# Reshaping a nanobody against a bacterial PIN domain protein

A glutamate sat in a loop on the target, a bacterial PIN domain-containing protein, offering a charged hydrogen-bond partner beside a greasy patch of methionine, leucine and tyrosine. A script edited a nanobody aimed at this site, always working from the best design so far, called the parent sequence. All structures and binding changes were computer predictions, not laboratory measurements.

Target sequence: MRVVLDTNILVAASRSNKGASYRLLQLIPDKRFQICLSMPLYLEYLDVLARVEHQLTGVSEQQVVGTVRYLTSQAHLQEIYFHWRPFLPDSEDDMILELTVAAQATRIITFNLKDFRGVEQFGIVAVKPRDFLVEIGEIK

Starting nanobody: QLQLVESGGGLVQAGGSLRLSCTASGSATWLGWFRQGPGKEREFVAVISVSSGNTYYVDSVKGRFTISRDNAKNTLYLQMNSLKSEDTAVYYCAAFVFDGPISEYWGKGTRVTVSS

In silico complex, binder last:
């Protein structure tokens, strides 16, 4: 199953090792799902994590870059061959939807379900990380 | 190894224009421009897909900067119009190759200074 992670999942996982977001990232090598990345989303991951690094002690730029490089080594790297017209109110959310459509992924994992209203017309379901872990049988 | 050489930096007055160039020694999946201002972290400016020509910009440069590519010369451009003092930075050319992980290649940078 191919999925796309909203950037707020990475933020939550950086702030706590006890939540569903952190557990989800630890499961990537398990291969029950595969994360997808495009070049714009990869750049957003780097930017967001660099900002979190400045807010947290003990996290270096090298660790942030190392984390993103690990994720990209596990990801389906998707090139987008079509011109995406804006569909969602926020251009960053449209970047995520564009990738999800291009990669034929079926899930967007996010805390902000309302930001992805209407994606069902593309055969895509927006889900919170805990609900996704339940769906794949990791937790009850 | 992919090598990148930037040129076209310089001193320009606010409201002016400048065009940066970057020659690449090989093939990439995406080419882009990044910048690092005084005392700031390096930030994304623009990227272009080699295969599709799709472009993405940071919001602060939309409508003022245009990324483009000459396929025949394997050359990347950044046309910078309506320059502001906050555009003062070292500008870096970057290449990204999708070959399993993402491989990143960076130029040495070219300095742009926007004076009032």
């Amino acid at each position: 199953m191919r999925v796309v992670l909203d950037t707020n999942i990475l933020v939550a996982a950086s702030r706590s090792n006890k939540g569903a977001s952190y557990r989800l990232l630890q499961l990537i090598p398990d291969k029950r799902f595969q994360i997808c990345l495009s070049m714009p989303l990869y750049l957003e991951y780097l930017d967001v994590l660099a900002r979190v690094e400045h807010q947290l002690t003990g996290v270096s730029e090298q660790q942030v870059v190392g984390t993103v490089r690990y994720l990209t080594s596990q990801a389906h790297l998707q090139e987008i061959y079509f011109h995406w017209r804006p569909f969602l109110p926020d251009s960053e959310d449209d970047m995520i939807l564009e990738l999800t459509v291009a990669a034929q992924a079926t899930r967007i994992i996010t805390f902000n379900l309302k930001d992805f209203r209407g994606v069902e017309q593309f055969g895509i379901v927006a889900v919170k990380p805990r609900d996704f872990l339940v769906e794949i049988g990791e937790i009850k | 190894q992919l090598q990148l050489v930037e040129s076209g930096g310089g001193l320009v007055q606010a409201g002016g224009s400048l065009r940066l160039s970057c020659t690449a020694s090989g093939s990439a999946t995406w080419l882009g421009w990044f910048r690092q201002g005084p005392g700031k972290e390096r930030e994304f400016v623009a990227v272009i897909s080699v295969s599709s020509g799709n472009t993405y910009y940071v919001d602060s440069v939309k409508g003022r900067f245009t990324i483009s590519r000459d396929n025949a010369k394997n050359t990347l451009y950044l046309q910078m119009n309506s320059l502001k003092s906050e555009d003062t930075a070292v500008y870096y050319c970057a290449a990204f190759v999708f070959d399993g992980p993402i491989s990143e290649y960076w130029g040495k940078g070219t300095r742009v200074t926007v004076s009032s």

Numbering runs sequentially along each chain, not by an antibody scheme. Initially, binder Trp30, Ser49 and Ser51 hydrogen-bonded to that glutamate, Glu79, while binder Phe96, Phe98 and Ile102 together covered target Met39, Tyr42 and Leu77. Every swap below was in the binder.

1. The predicted affinity conferred by threonine 29 to arginine and asparagine 54 to aspartate trailed that of the parent sequence. Asn54 had hydrogen-bonded to the backbone of target Phe82. Aspartate's side chain cannot donate such a bond, a possible cause, but the variant could not be placed reliably.

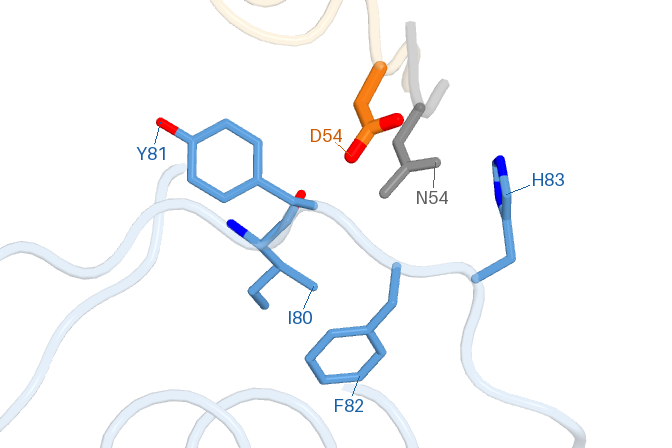
Asparagine 54 to aspartate near target Ile80 through His83, with the old side chain gray, the new one orange and target residues blue. Throughout, dashed lines are the polar contacts of just the one model drawn; the text counts only contacts that most of the models share.

2. Tryptophan 30 to phenylalanine and glycine 100 to proline yielded a far tighter predicted binder, which became the parent sequence. The smaller ring kept target Met39 but gave up Pro40 and the bond to Glu79. Proline rested against target Ser73 and Leu77, where glycine had made little contact, and binder Pro101 gained target Arg69 and Thr72. Proline may have stiffened the loop, though neither swap was tested alone.

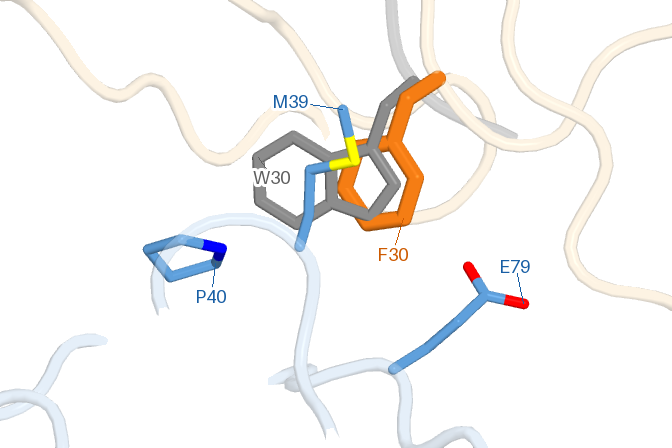
Tryptophan 30 to phenylalanine beside target Met39, Pro40 and Glu79.

3. With serine 52 to threonine and asparagine 54 to phenylalanine, the binder ranked far below the parent sequence in predicted binding. Thr52 stayed against target Tyr81, while Phe54 traded a hydrogen bond to the target's Ile80 backbone for packing against Ile80, Phe82 and His83. These contacts did not explain so large a drop.

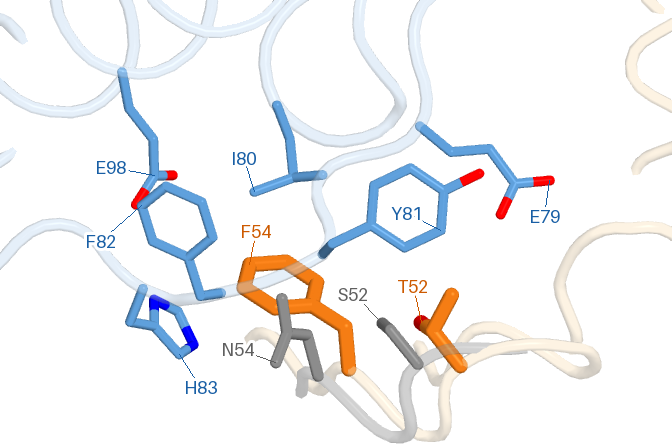
Serine 52 to threonine and asparagine 54 to phenylalanine along target Glu79 through His83.

4. Computationally, the binder carrying asparagine 54 to phenylalanine and aspartate 99 to threonine bound very unfavorably compared with the parent sequence. Phenylalanine could not supply the hydrogen bond to target Ile80, and Asp99 had only grazed target Leu77. No dependable structure emerged to clarify the cause.

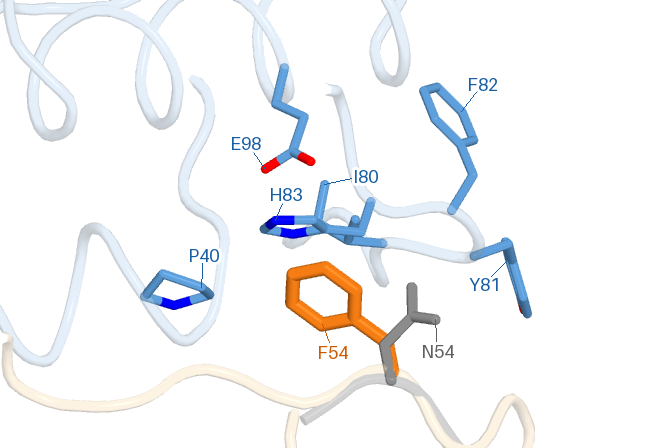
Asparagine 54 to phenylalanine near target Ile80, Phe82 and His83.

5. Serine 51 to valine and asparagine 54 to glutamine: predicted binding deteriorated versus the parent sequence. Their hydrogen bonds to target Glu79 and Ile80 gave way to glancing contacts. Valine lacks a hydroxyl, and glutamine may have been too long for the same geometry.

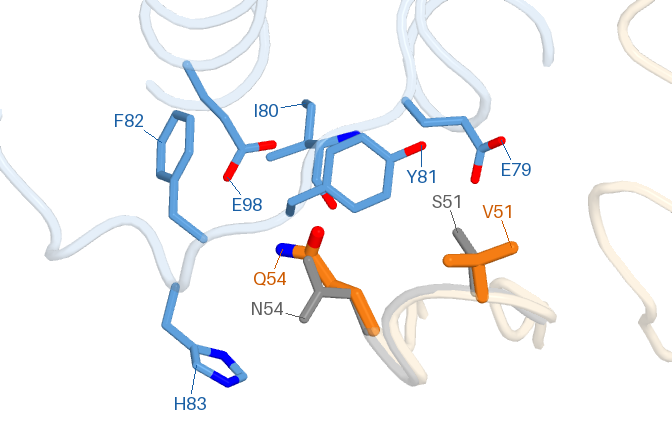
Serine 51 to valine and asparagine 54 to glutamine near target Glu79 through His83.

6. For the valine 47 to tyrosine and phenylalanine 98 to serine variant, expected binding was much weaker than the parent sequence's. Both old residues had touched target Met39, with Phe98 also reaching Ser38 and Leu77. The new binding mode was uncertain, but serine plausibly uncovered this patch, or tyrosine crowded it.

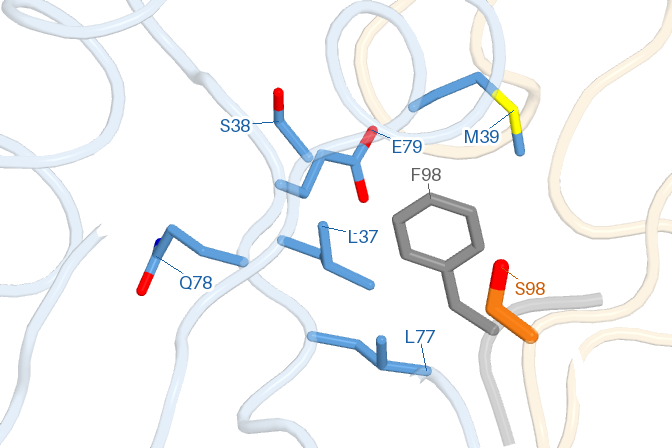
Phenylalanine 98 to serine beside target Ser38, Met39 and Leu77.

7. The modelled affinity conferred by proline 101 to serine and isoleucine 102 to threonine fell far short of the parent sequence's. The old pair had spanned target Tyr42, Arg69, Thr72, Ser73 and Leu77. Small polar replacements probably covered that surface poorly, although the variant had no trustworthy placement.

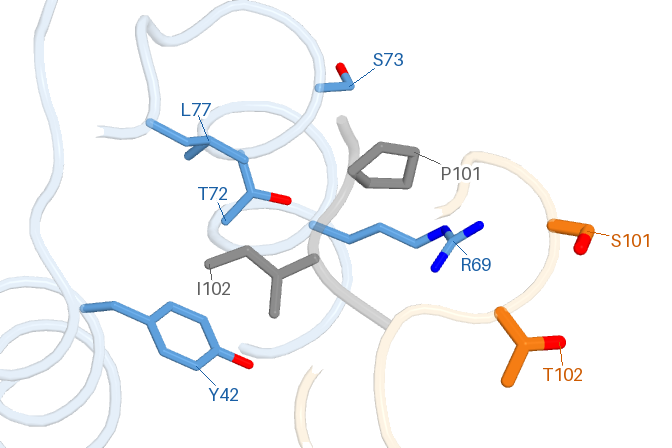
Proline 101 to serine and isoleucine 102 to threonine, laid onto the parent sequence's pose, near target Tyr42, Arg69 and Thr72.

8. Serine 51 to asparagine, serine 52 to valine and glutamate 104 to aspartate yielded a far looser predicted binder. Ser51 and Glu104 had hydrogen-bonded to target Glu79 and Tyr42 respectively, and Ser52 had touched target Tyr81. Altered side-chain lengths may have spoiled those fits, but the complex was too uncertain to tell.

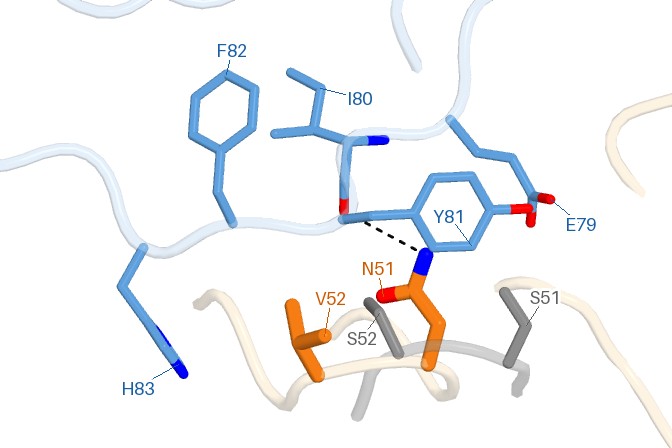
Serine 51 to asparagine and serine 52 to valine near target Glu79 and Tyr81.

9. With phenylalanine 30 to tryptophan and asparagine 54 to serine, the binder was predicted to rank far below the parent sequence. Trp30 lay against target Met39 and Glu79, but Ser54 only brushed Ile80, perhaps too short to keep the backbone bond. Binder Thr29 and Pro101 also lost packing against target Glu79 and Thr72 respectively.

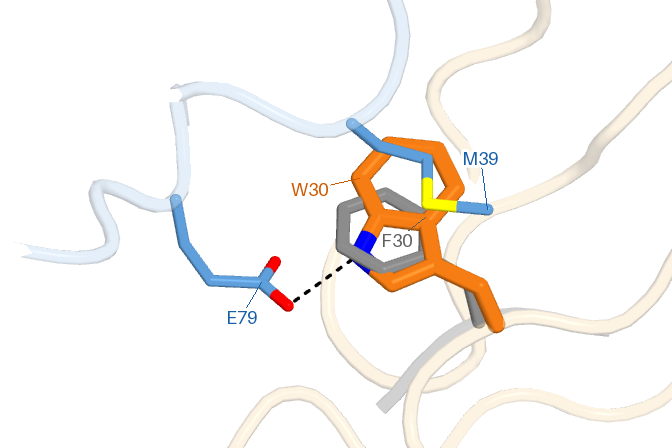
Phenylalanine 30 to tryptophan beside target Met39 and Glu79.

10. Computationally, the binder carrying phenylalanine 30 to isoleucine and aspartate 99 to isoleucine bound much less favorably than the parent sequence. It had no convincing docked arrangement. Asp99 had contributed little contact, so one guess is that target Met39 suited a flat ring better than a branched chain.

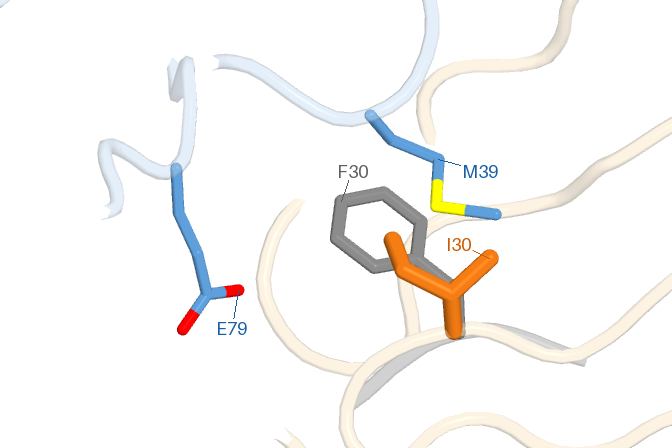
Phenylalanine 30 to isoleucine, laid onto the parent sequence's pose, beside target Met39 and Glu79.

11. Serine 52 to glycine and phenylalanine 98 to tyrosine: modelled binding deteriorated sharply versus the parent sequence. Glycine removed the side chain that had met target Tyr81, and tyrosine added a hydroxyl to the ring that had covered target Met39 and Leu77. Burying a hydroxyl can be costly, but without a reliable structure this remained conjecture.

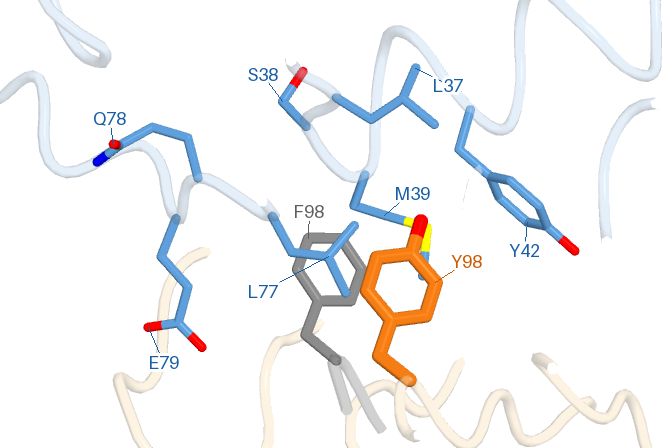
Phenylalanine 98 to tyrosine near target Met39, Tyr42 and Leu77.

12. For the aspartate 99 to lysine and glutamate 104 to tyrosine variant, expected binding was on par with that of the parent sequence, which was retained. Position 99 still only skimmed target Leu77, and Tyr104 lost the hydrogen bond to target Tyr42. That bond may have been dispensable, or offset by gains such as binder Ser49 bonding to target Glu79.

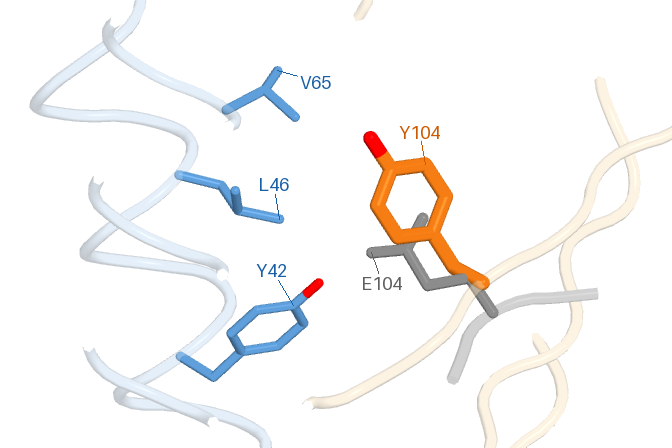
Glutamate 104 to tyrosine near target Tyr42, Leu46 and Val65.

13. The predicted affinity conferred by phenylalanine 30 to valine, phenylalanine 98 to methionine and proline 101 to serine lagged far behind the parent sequence's. The swaps removed rings from target Met39 and a proline from the target helix bearing Thr72. Lost packing was a likely cause, though no credible complex was obtained.

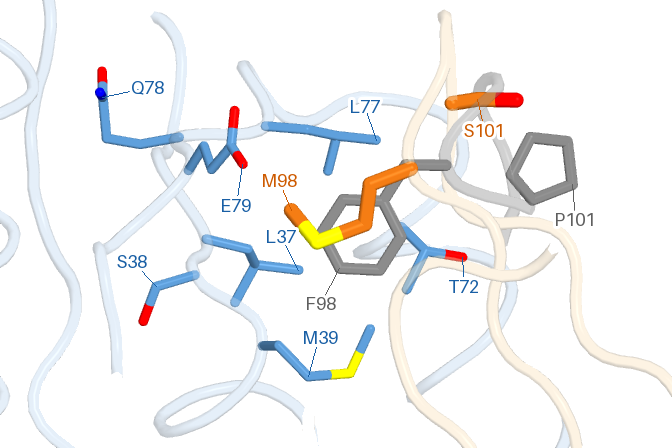
Phenylalanine 98 to methionine and proline 101 to serine near target Met39, Thr72 and Leu77.

14. Serine 52 to threonine, asparagine 54 to phenylalanine and proline 100 to lysine yielded a tighter predicted binder, the new parent sequence. Lys100 kept contact with target Ser73 and hydrogen-bonded to the Ala75 backbone. Thr52 took over the bond to target Ile80, while Phe54 lay across Ile80, Phe82 and His83. Trial 3 differed only in having Pro100, so lysine made the difference in this background, possibly through its new bond.

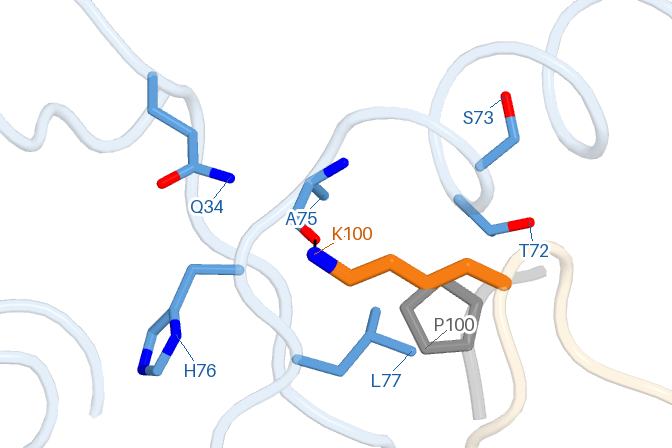
Proline 100 to lysine near target Ser73, Ala75 and Leu77.

15. With phenylalanine 30 to tryptophan, threonine 52 to serine and phenylalanine 54 to serine, the binder's predicted rank fell below the parent sequence's. Trp30 gained a hydrogen bond to target Glu79, but binder Ser49 lost its own. Ser52 dropped the bond to target Ile80, and Ser54 scarcely reached Phe82 and His83, suggesting a poorer grip on that loop.

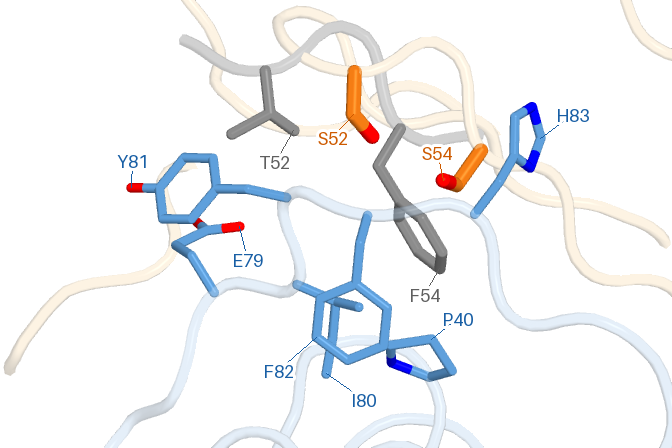
Threonine 52 to serine and phenylalanine 54 to serine along target Ile80 through His83.

16. Computationally, the binder carrying threonine 55 to serine and aspartate 99 to threonine bound favorably compared with the parent sequence and replaced it. Position 55 lost its backbone bond to target His83, Thr99 hardly met target Leu77, and packing against target Tyr81 passed from binder Thr52 to Phe54. The contacts offered no clear reason for the gain.

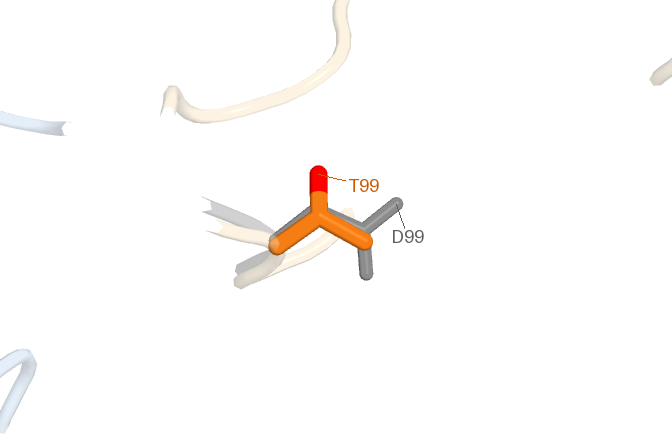
Aspartate 99 to threonine, with no target residue close enough to draw.

17. Phenylalanine 30 to tryptophan, phenylalanine 98 to tryptophan and lysine 100 to asparagine: predicted binding deteriorated greatly versus the parent sequence. Trp30 bonded to target Glu79 and Trp98 reached target Ser38 and Tyr42, but Asn100 lost the bond to target Ala75. Binder Pro101 also came off target Arg69 and Ser73, perhaps because bulkier rings displaced its loop.

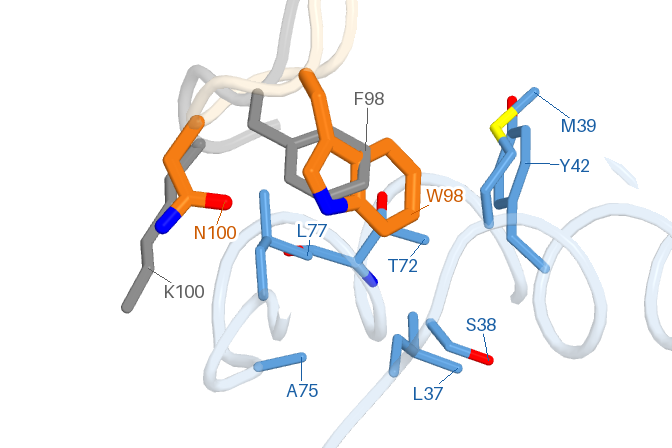
Phenylalanine 98 to tryptophan and lysine 100 to asparagine near target Met39, Tyr42, Ala75 and Leu77.

The best design came from trial 16, carrying Phe30, Thr52, Phe54, Ser55, Thr99 and Lys100. Its interface was modelled with confidence, and its predicted binding was far better than the starting nanobody's.

Final nanobody: QLQLVESGGGLVQAGGSLRLSCTASGSATFLGWFRQGPGKEREFVAVISVSTGFSYYVDSVKGRFTISRDNAKNTLYLQMNSLKSEDTAVYYCAAFVFTKPISEYWGKGTRVTVSS

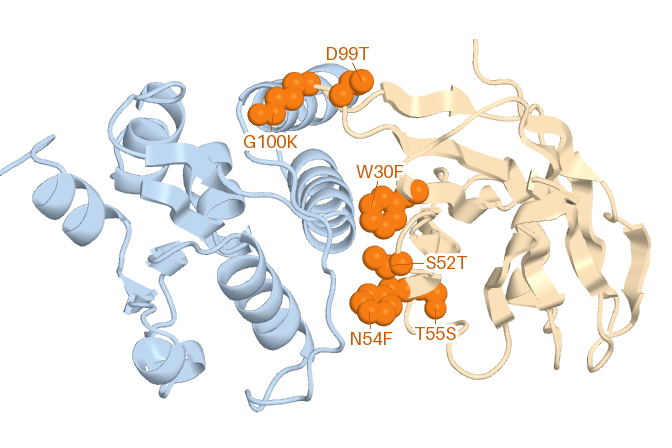
The final complex, with the target pale blue, the binder pale orange and side chains that differ from the start as orange spheres.

The predictions favored a hydrophobic core: binder Phe30, Phe96 and Phe98 around target Met39, with binder Pro101 against target Arg69 and Ser73, and binder Ile102 against target Tyr42, Thr72 and Leu77. Around it, they favored small hydroxyl side chains at binder positions 49 and 51 for target Glu79, and a lysine at 100 reaching the target's Ala75 backbone. Binder Phe54 covered target Ile80 through His83, but was favored only in designs that also had Thr52 and Lys100. Binder positions 99 and 104 appeared more tolerant.

The predictions disfavored variants that replaced binder Phe30 or Phe98, whether with larger or smaller residues, or that put small polar residues at 101 and 102. Because those swaps came in groups, these are patterns rather than verdicts on single residues.